Biochemist: The target is large ribosomal subunit protein bL21 from an unclassified Spirochaetota bacterium, or possibly one domain of it: MYAIVEIAGKQYKIEKDAKINVEKLDTGAEGTVVIDKILLYADGVDVLIGQPYLKNVNITAKVLDEVKGDKVRGIKFGKRKRHERTLGHRQTYSRILISELTVR

The starting binder is a nanobody: QVQLVESGGGLVQAGGSLRLSCAASGRTDEILVEAWFRRAPGKEREFVAAIKASNGRTYYTDSVKGRFTISRDHAKNTVSLQMNSLRPEDTAVYYCAAFADLGYGNFVEQSWGQGTRVTVSA

Computed backbone of the complex, before any changes:
Amino acid sequence: MYAIVEIAGKQYKIEKDAKINVEKLDTGAEGTVVIDKILLYADGVDVLIGQPYLKNVNITAKVLDEVKGDKVRGIKFGKRKRHERTLGHRQTYSRILISELTVR
Amino acid sequence: QVQLVESGGGLVQAGGSLRLSCAASGRTDEILVEAWFRRAPGKEREFVAAIKASNGRTYYTDSVKGRFTISRDHAKNTVSLQMNSLRPEDTAVYYCAAFADLGYGNFVEQSWGQGTRVTVSA
């Protein structure tokens, strides 16, 4: 059983009790978030397709923390732009736990 | 990435039949679900039919049940929509879509074809 959801402009395959990294959420703090942009739900028997989003599926996630990804373009320090080079930029993600995934 | 190309649209009389095809290329083994959507003039895009890649089960919106059949040709890597007993209300641009698992980060990619126009005259 899984759902396909849109979070912060990206689409994810999620399952109940999964921990996943998503684009940084604007919650500002750890907390509970309702995922309301649900494109698709699938289990071993059925598929439900949103038009554009499903209304009969409830998905709740708990924001656990922020996680930094790999450094962007890990470019060698010797690569020229004089001393104006910027290194160490890392994509920040929100790590979330899918705590509820139910169909009404 | 998955690329989708629709074909088979056209003009047809009410009561007639038309068969749309959607050819998929690229990383097609990552596809979870393929679907047809349509957008009628002045309306938002709506779901028509879907087929689940893992087991071939099919799903239809109520207004097309019994008239439309979605099917998959494994050898040609195509998904088709057989449309029978067509009505003027079926007039729309029909879009093929695929939801693909990208294999990491739980990311899914939703891919769309450019659409094929179907016109059903009274």
């Amino acid at each position: 059983m899984y759902a396909i959801v849109e979070i912060a402009g990206k689409q994810y395959k999620i399952e109940k009790d999964a921990k996943i990294n998503v684009e940084k959420l604007d919650t500002g703090a750890e907390g509970t978030v309702v995922i309301d942009k649900i494109l698709l739900y699938a289990d071993g028997v059925d598929v439900l397709i949103g038009q554009p989003y499903l209304k009969n599926v409830n998905i709740t996630a708990k924001v656990l923390d922020e996680v930094k990804g790999d450094k962007v373009r890990g470019i060698k320090f010797g690569k020229r732009k004089r001393h104006e080079r910027t290194l160490g930029h890392r994509q920040t993600y929100s790590r979330i736990l899918i705590s509820e995934l139910t169909v009404r | 990435q998955v690329q989708l190309v629709e074909s088979g649209g056209g003009l047809v009389q009410a009561g007639g039949s038309l068969r749309l095809s959607c050819a998929a290329s690229g990383r097609t083994d990552e596809i979870l679900v393929e679907a047809w959507f349509r957008r009628a003039p002045g309306k938002e895009r709506e779901f028509v039919a879907a087929i689940k890649a893992s087991n071939g089960r099919t799903y239809y919106t109520d207004s097309v049940k019994g008239r439309f059949t979605i099917s998959r040709d494994h050898a040609k890597n195509t998904v088709s929509l057989q449309m029978n007993s067509l009505r003027p209300e079926d007039t729309a641009v029909y879009y093929c879509a695929a939801f693909a698992d990208l294999g990491y980060g739980n990311f899914v990619e939703q891919s769309w074809g450019q659409g094929t126009r179907v016109t059903v005259s009274a």

Where do they meet?

Structural biologist: Mostly along the target's strands. The nanobody's CDR3 lies against target Q11, Y12 and K13 and reaches I4 and L40, while CDR2 and the framework cover much of the target stretch from D43 to Q51. Numbering runs sequentially along each chain, without an antibody scheme. All structures and effects on binding here are computed rather than measured.

Biochemist: Take that nanobody as the working design. Would a variant with A50Y and E109Q lose grip on the target?

Structural biologist: Yes, its predicted grip loosens. Binder A50 rests on target I49. Tyrosine keeps that contact and adds packing and a hydrogen bond to the backbone at target V47, but binder K52 loses target D43 and V47, and binder Y59 loses target D46. The ring may crowd its neighbours. E109Q also removes a faint contact with target Q11, so neither change can be blamed alone.

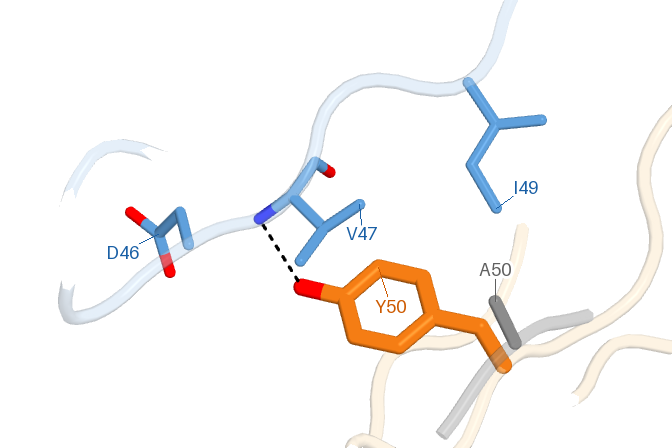
A50Y, with the old side chain gray, the new one orange, and target D46, V47 and I49 blue. Only one of the repeated predictions is pictured each time, with dashes for its possible hydrogen bonds; the description keeps to bonds found in a majority of the models.

Biochemist: I'm tempted to drop L32F with N106G from the panel. Would I miss a better binder?

Structural biologist: No, predicted binding declines sharply, and the variant cannot be placed reliably. Binder L32 only grazes target Y2, I4 and K13, whereas binder N106 hydrogen-bonds to the target's K13 backbone and packs against I20. Glycine could slacken CDR3, or phenylalanine could be too bulky.

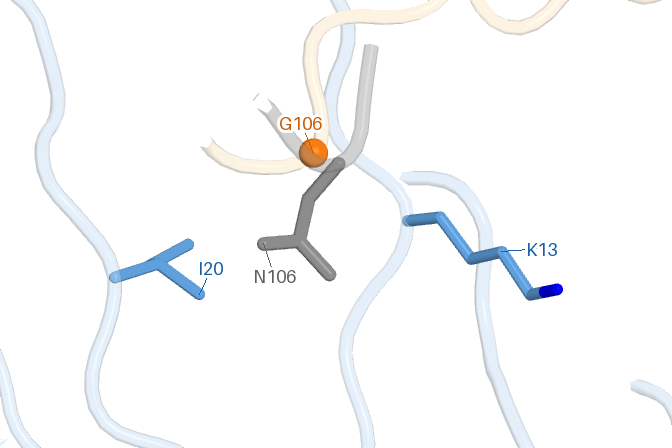
N106G beside target K13 and I20.

Biochemist: Is R57K deleterious to binding?

Structural biologist: No, it is predicted to be neutral. Arginine brushes target V45, while lysine keeps the positive charge and donates a hydrogen bond to the backbone of target G44. That brings no evident benefit, so R57 stays.

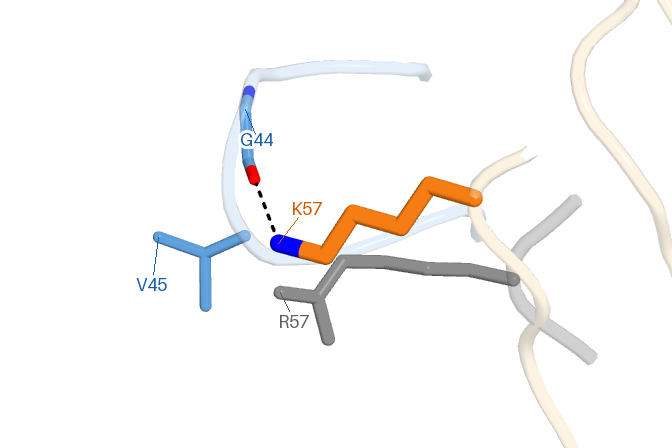
R57K near target G44 and V45.

Biochemist: Would the L32W variant lose its hold?

Structural biologist: Yes, its modelled hold is far weaker. Leucine's light contacts with target Y2, I4 and K13 give way to an uncertain placement of the binder. I suspect there is too little room for an indole, either against the target or within the nanobody.

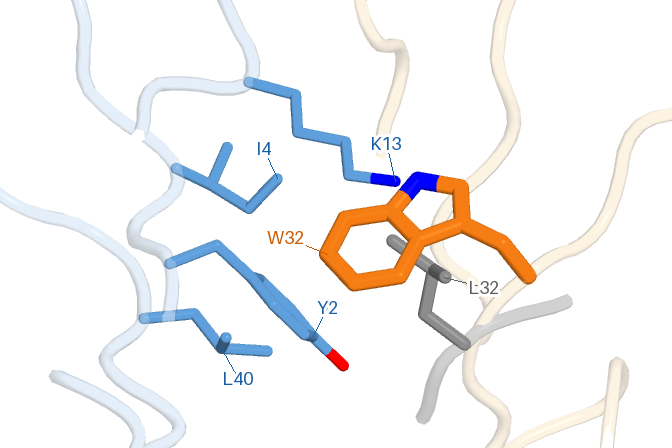
L32W with target Y2, I4, K13 and L40.

Biochemist: Would skipping L32V mean missing a better binder?

Structural biologist: No, binding is expected to decline. Valine still skims target Y2 and I4 but no longer reaches K13, against which binder D101 now packs. These small shifts don't explain the loss well.

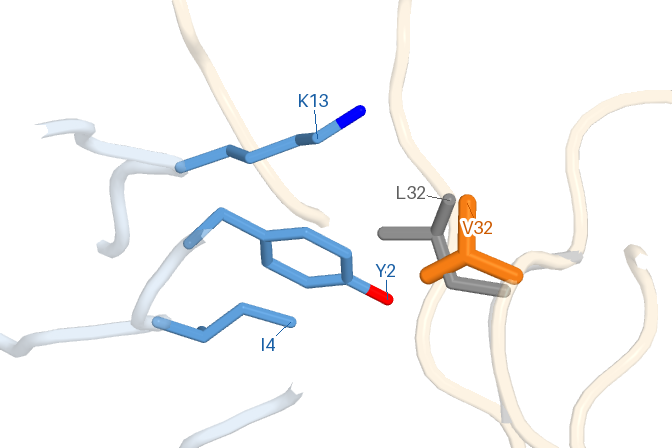
L32V near target Y2, I4 and K13.

Biochemist: Does D101W harm binding?

Structural biologist: Yes, it is predicted to be deleterious. The aspartate in CDR3 forms a salt bridge with target K13, while tryptophan finds no lasting partner. Giving up that charge pairing is the likely cost.

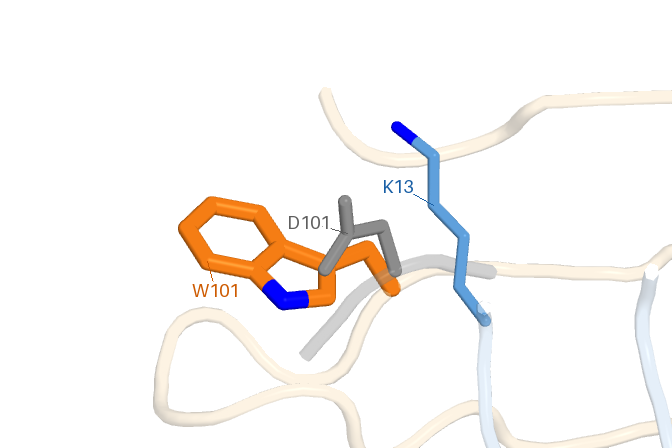
D101W beside target K13.

Biochemist: If Y59W were made, would the grip loosen?

Structural biologist: Yes, the computed grip loosens. Either ring in this CDR2 position lies against target D46 and V47, but only tyrosine hydrogen-bonds to the backbone of target V45. Its hydroxyl seems to supply something that a larger aromatic surface cannot replace.

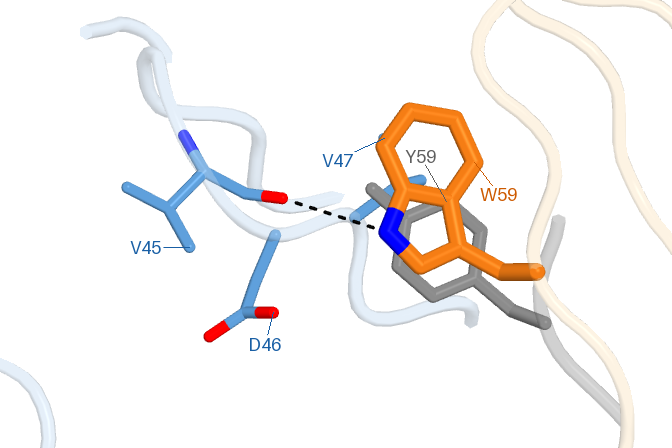
Y59W with target V45, D46 and V47.

Biochemist: Suppose I leave out N106Y. Am I passing up an improvement?

Structural biologist: No, predicted binding falls steeply. Asparagine sits close against the target's K13 backbone and I20; with tyrosine, no dependable binding mode emerges. This part of CDR3 probably needs a compact polar side chain that lets the main chains meet.

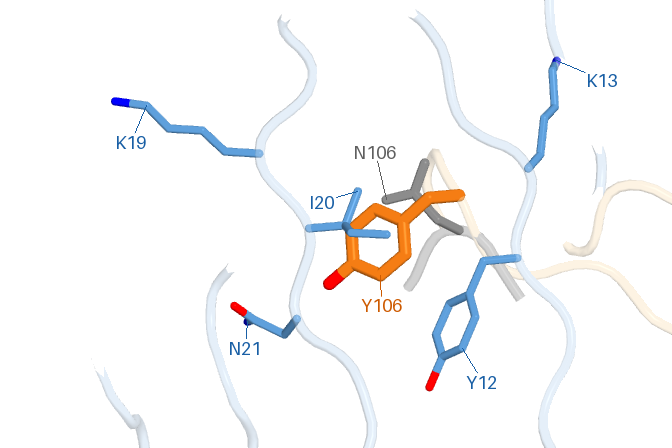
N106Y among target Y12, K13, K19, I20 and N21.

Biochemist: Is V33M detrimental?

Structural biologist: Yes, according to the prediction. Valine in CDR1 touches target L40. Methionine keeps that and extends to target V47, but binder K52 loses both its V47 contact and its bond to the target's D43 backbone. As with the variant containing A50Y, added bulk appears to displace a useful neighbour.

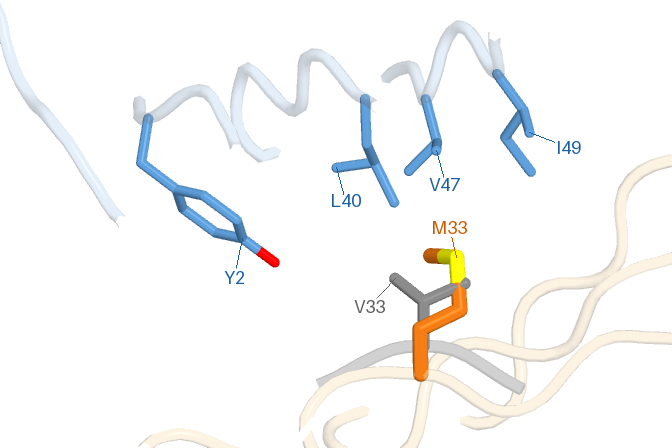
V33M with target Y2, L40, V47 and I49.

Biochemist: Would V108N cost the nanobody any grip?

Structural biologist: Yes, a great deal of its predicted grip. Binder V108 nestles among target I4, Q11, Y12 and K13, pairing its backbone with that of Q11. The variant has no trustworthy placement. Since asparagine is similar in size, I infer that this spot needs valine's nonpolar surface or its preference for an extended backbone.

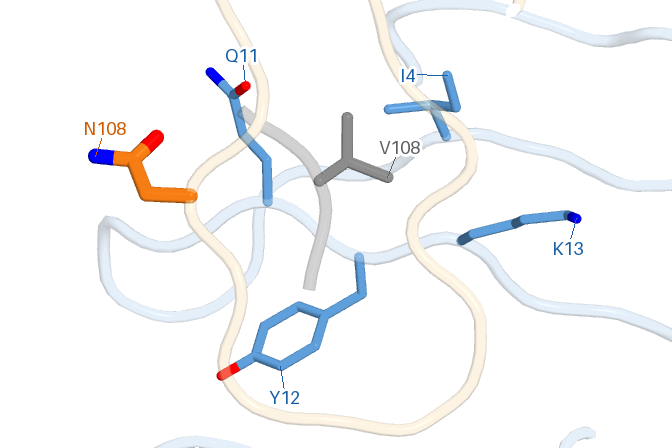
V108N laid onto the earlier design's pose, with target I4, Q11, Y12 and K13.

Biochemist: I'm tempted to drop K52R. Would I miss a better binder?

Structural biologist: Yes, keep it; it is predicted to bind better and enters the working design. Like lysine, arginine in this CDR2 position bonds to the backbone of target D43 and leans on target V47. The unchanged contacts don't explain the gain, though the broad guanidinium group may offer better hydrogen-bond geometry.

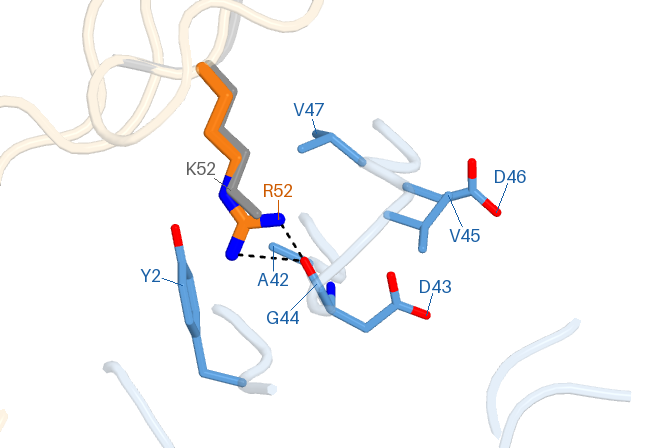
K52R with target Y2 and the stretch from A42 to V47.

Biochemist: On that background, is L32I with R52L deleterious?

Structural biologist: Yes, severely so in the prediction. Isoleucine preserves the packing that binder L32 now has against target Y2. Leucine at 52 retains target V47 but cannot bond to the D43 backbone, and a new bond from binder R57 to the target's V45 backbone doesn't compensate. Losing arginine is a plausible cause, but L32I may contribute.

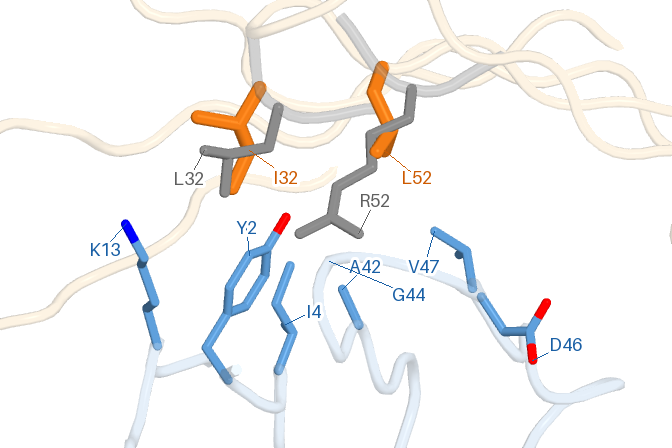
R52L and L32I with target residues including Y2, I4, D46 and V47.

Biochemist: Would R52E alone weaken the hold?

Structural biologist: Yes, the modelled hold weakens. Glutamate stays against target V47 but loses the D43 backbone bond, and its charge may sit poorly near the acidic D43 and D46. The effects spread: binder L32 leaves target Y2, and binder Y59 and Q110 lose their bonds to target V45 and Q11, although binder R57 gains one to the backbone of target G44.

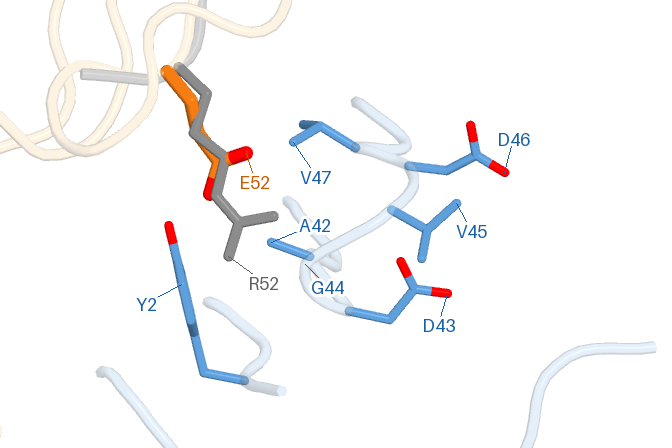
R52E near target D43, V45, D46 and V47.

Biochemist: If I omit V108Y with Q110H, do I lose a better candidate?

Structural biologist: No, computed binding is far worse. In the working design, V108 fits against target I4 and Q11 through K13, and binder Q110 hydrogen-bonds to target Q11. The variant's position is too uncertain to read contacts from. Tyrosine may overfill valine's place, but I can't separate that from the histidine's effect.

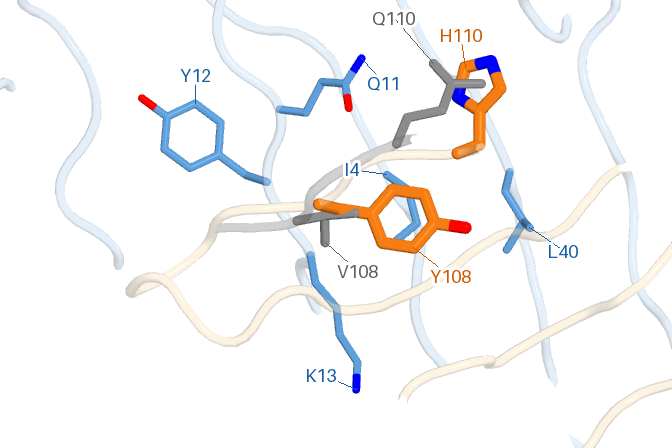
V108Y and Q110H with target I4, Q11, Y12, K13 and L40.

Biochemist: Is F107R with Q110T deleterious?

Structural biologist: No, it is predicted to be advantageous, and both changes join the working design. Arginine preserves phenylalanine's packing against target K10 and Y12 and adds a hydrogen bond to the Q11 backbone, despite bringing a positive charge near K10. Threonine keeps a hydrogen bond to target Q11 and adds one through its own backbone. Firmer attachment to this strand may explain the gain, but neither change earns the credit alone.

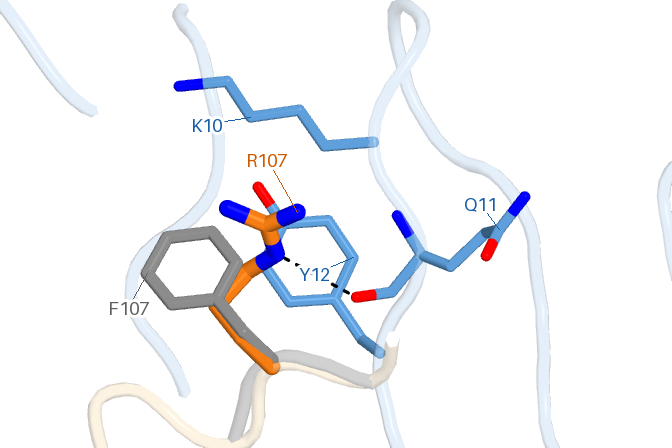
F107R beside target K10, Q11 and Y12.

Biochemist: Would a variant with R52Y and R107Q lose grip?

Structural biologist: Yes, its expected grip is much looser, with no reliable arrangement on the target. It replaces the arginines that bond to the target backbone at D43 and Q11, so it may weaken the CDR2 and CDR3 attachments together. How the loss divides between them is unclear.

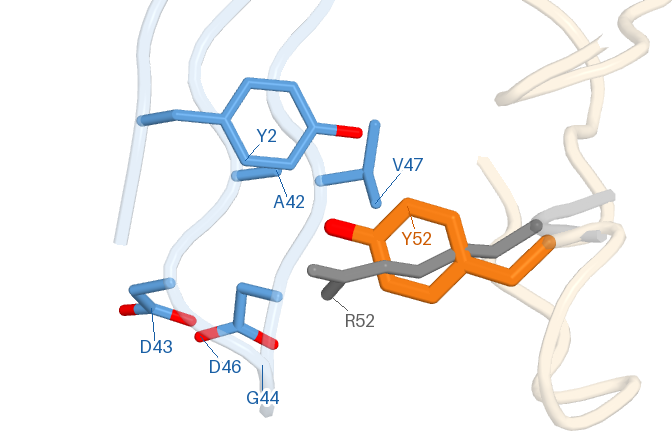
R52Y near target Y2, D43, D46 and V47.

Biochemist: Would cutting R52G from the panel cost me a better binder?

Structural biologist: No, predicted binding declines. Without a side chain, position 52 loses its hold on target D43 and V47, and binder T110 also loses its backbone bond to target Q11. That fits a need for a long hydrogen-bond donor at 52.

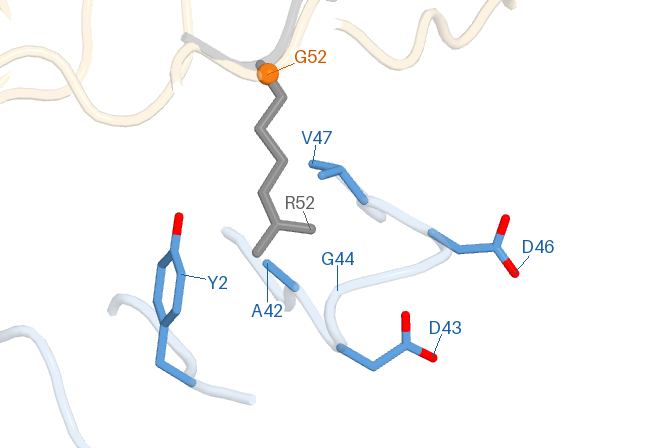
R52G with target A42, D43, G44 and V47.

Biochemist: Does F99Y harm binding?

Structural biologist: No, it is modelled as advantageous and is carried forward. Both rings pack from CDR3 against target I4 and L40, so the aromatic cover over those hydrophobic residues survives. The hydroxyl makes no evident new bond to the target, which leaves the gain unexplained.

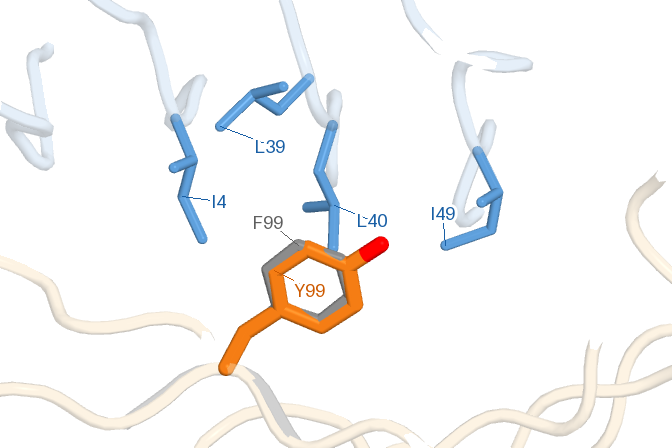
F99Y with target I4, L39, L40 and I49.

Biochemist: Which design comes out best overall?

Structural biologist: The one carrying K52R, F99Y, F107R and Q110T. Its interface is confidently modelled, and its predicted binding is far better than the starting nanobody's: QVQLVESGGGLVQAGGSLRLSCAASGRTDEILVEAWFRRAPGKEREFVAAIRASNGRTYYTDSVKGRFTISRDHAKNTVSLQMNSLRPEDTAVYYCAAYADLGYGNRVETSWGQGTRVTVSA

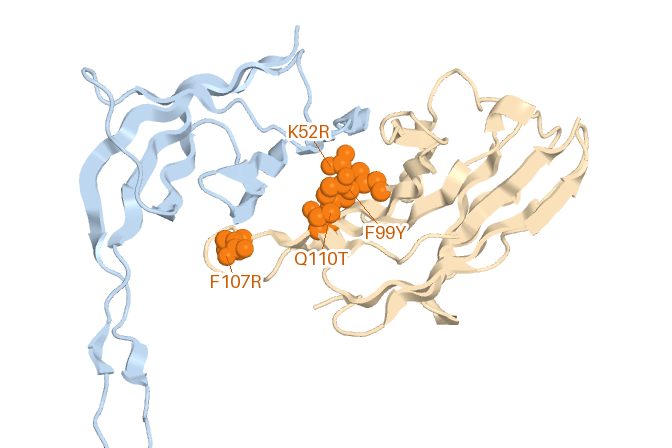
The whole final complex, with the target pale blue, the binder pale orange and the side chains that differ from the start as orange spheres.

Biochemist: So what does this target want from a binder?

Structural biologist: The predictions favor a CDR3 that runs closely along target Q11 to K13, with a compact polar asparagine at 106, a small hydrophobic valine at 108 and an acidic residue at 101 facing target K13. They also favor binder R107 and T110 as a pair bonding to target Q11, and tyrosine at 99 over target I4 and L40.

In CDR2, they favor a long, positively charged donor at 52, preferably arginine, and tyrosine at 59, reaching the target backbone at D43 and V45 respectively. Framework F37 and F47 cover target I49, though no variant probes them.

The predictions argue against replacing binder L32, light though its contacts are, and against a large ring at 101 or 106 or a polar substitute such as asparagine at 108. They also disfavor extra bulk at 33, and possibly at 50, where new contacts come with the loss of those made by binder residue 52.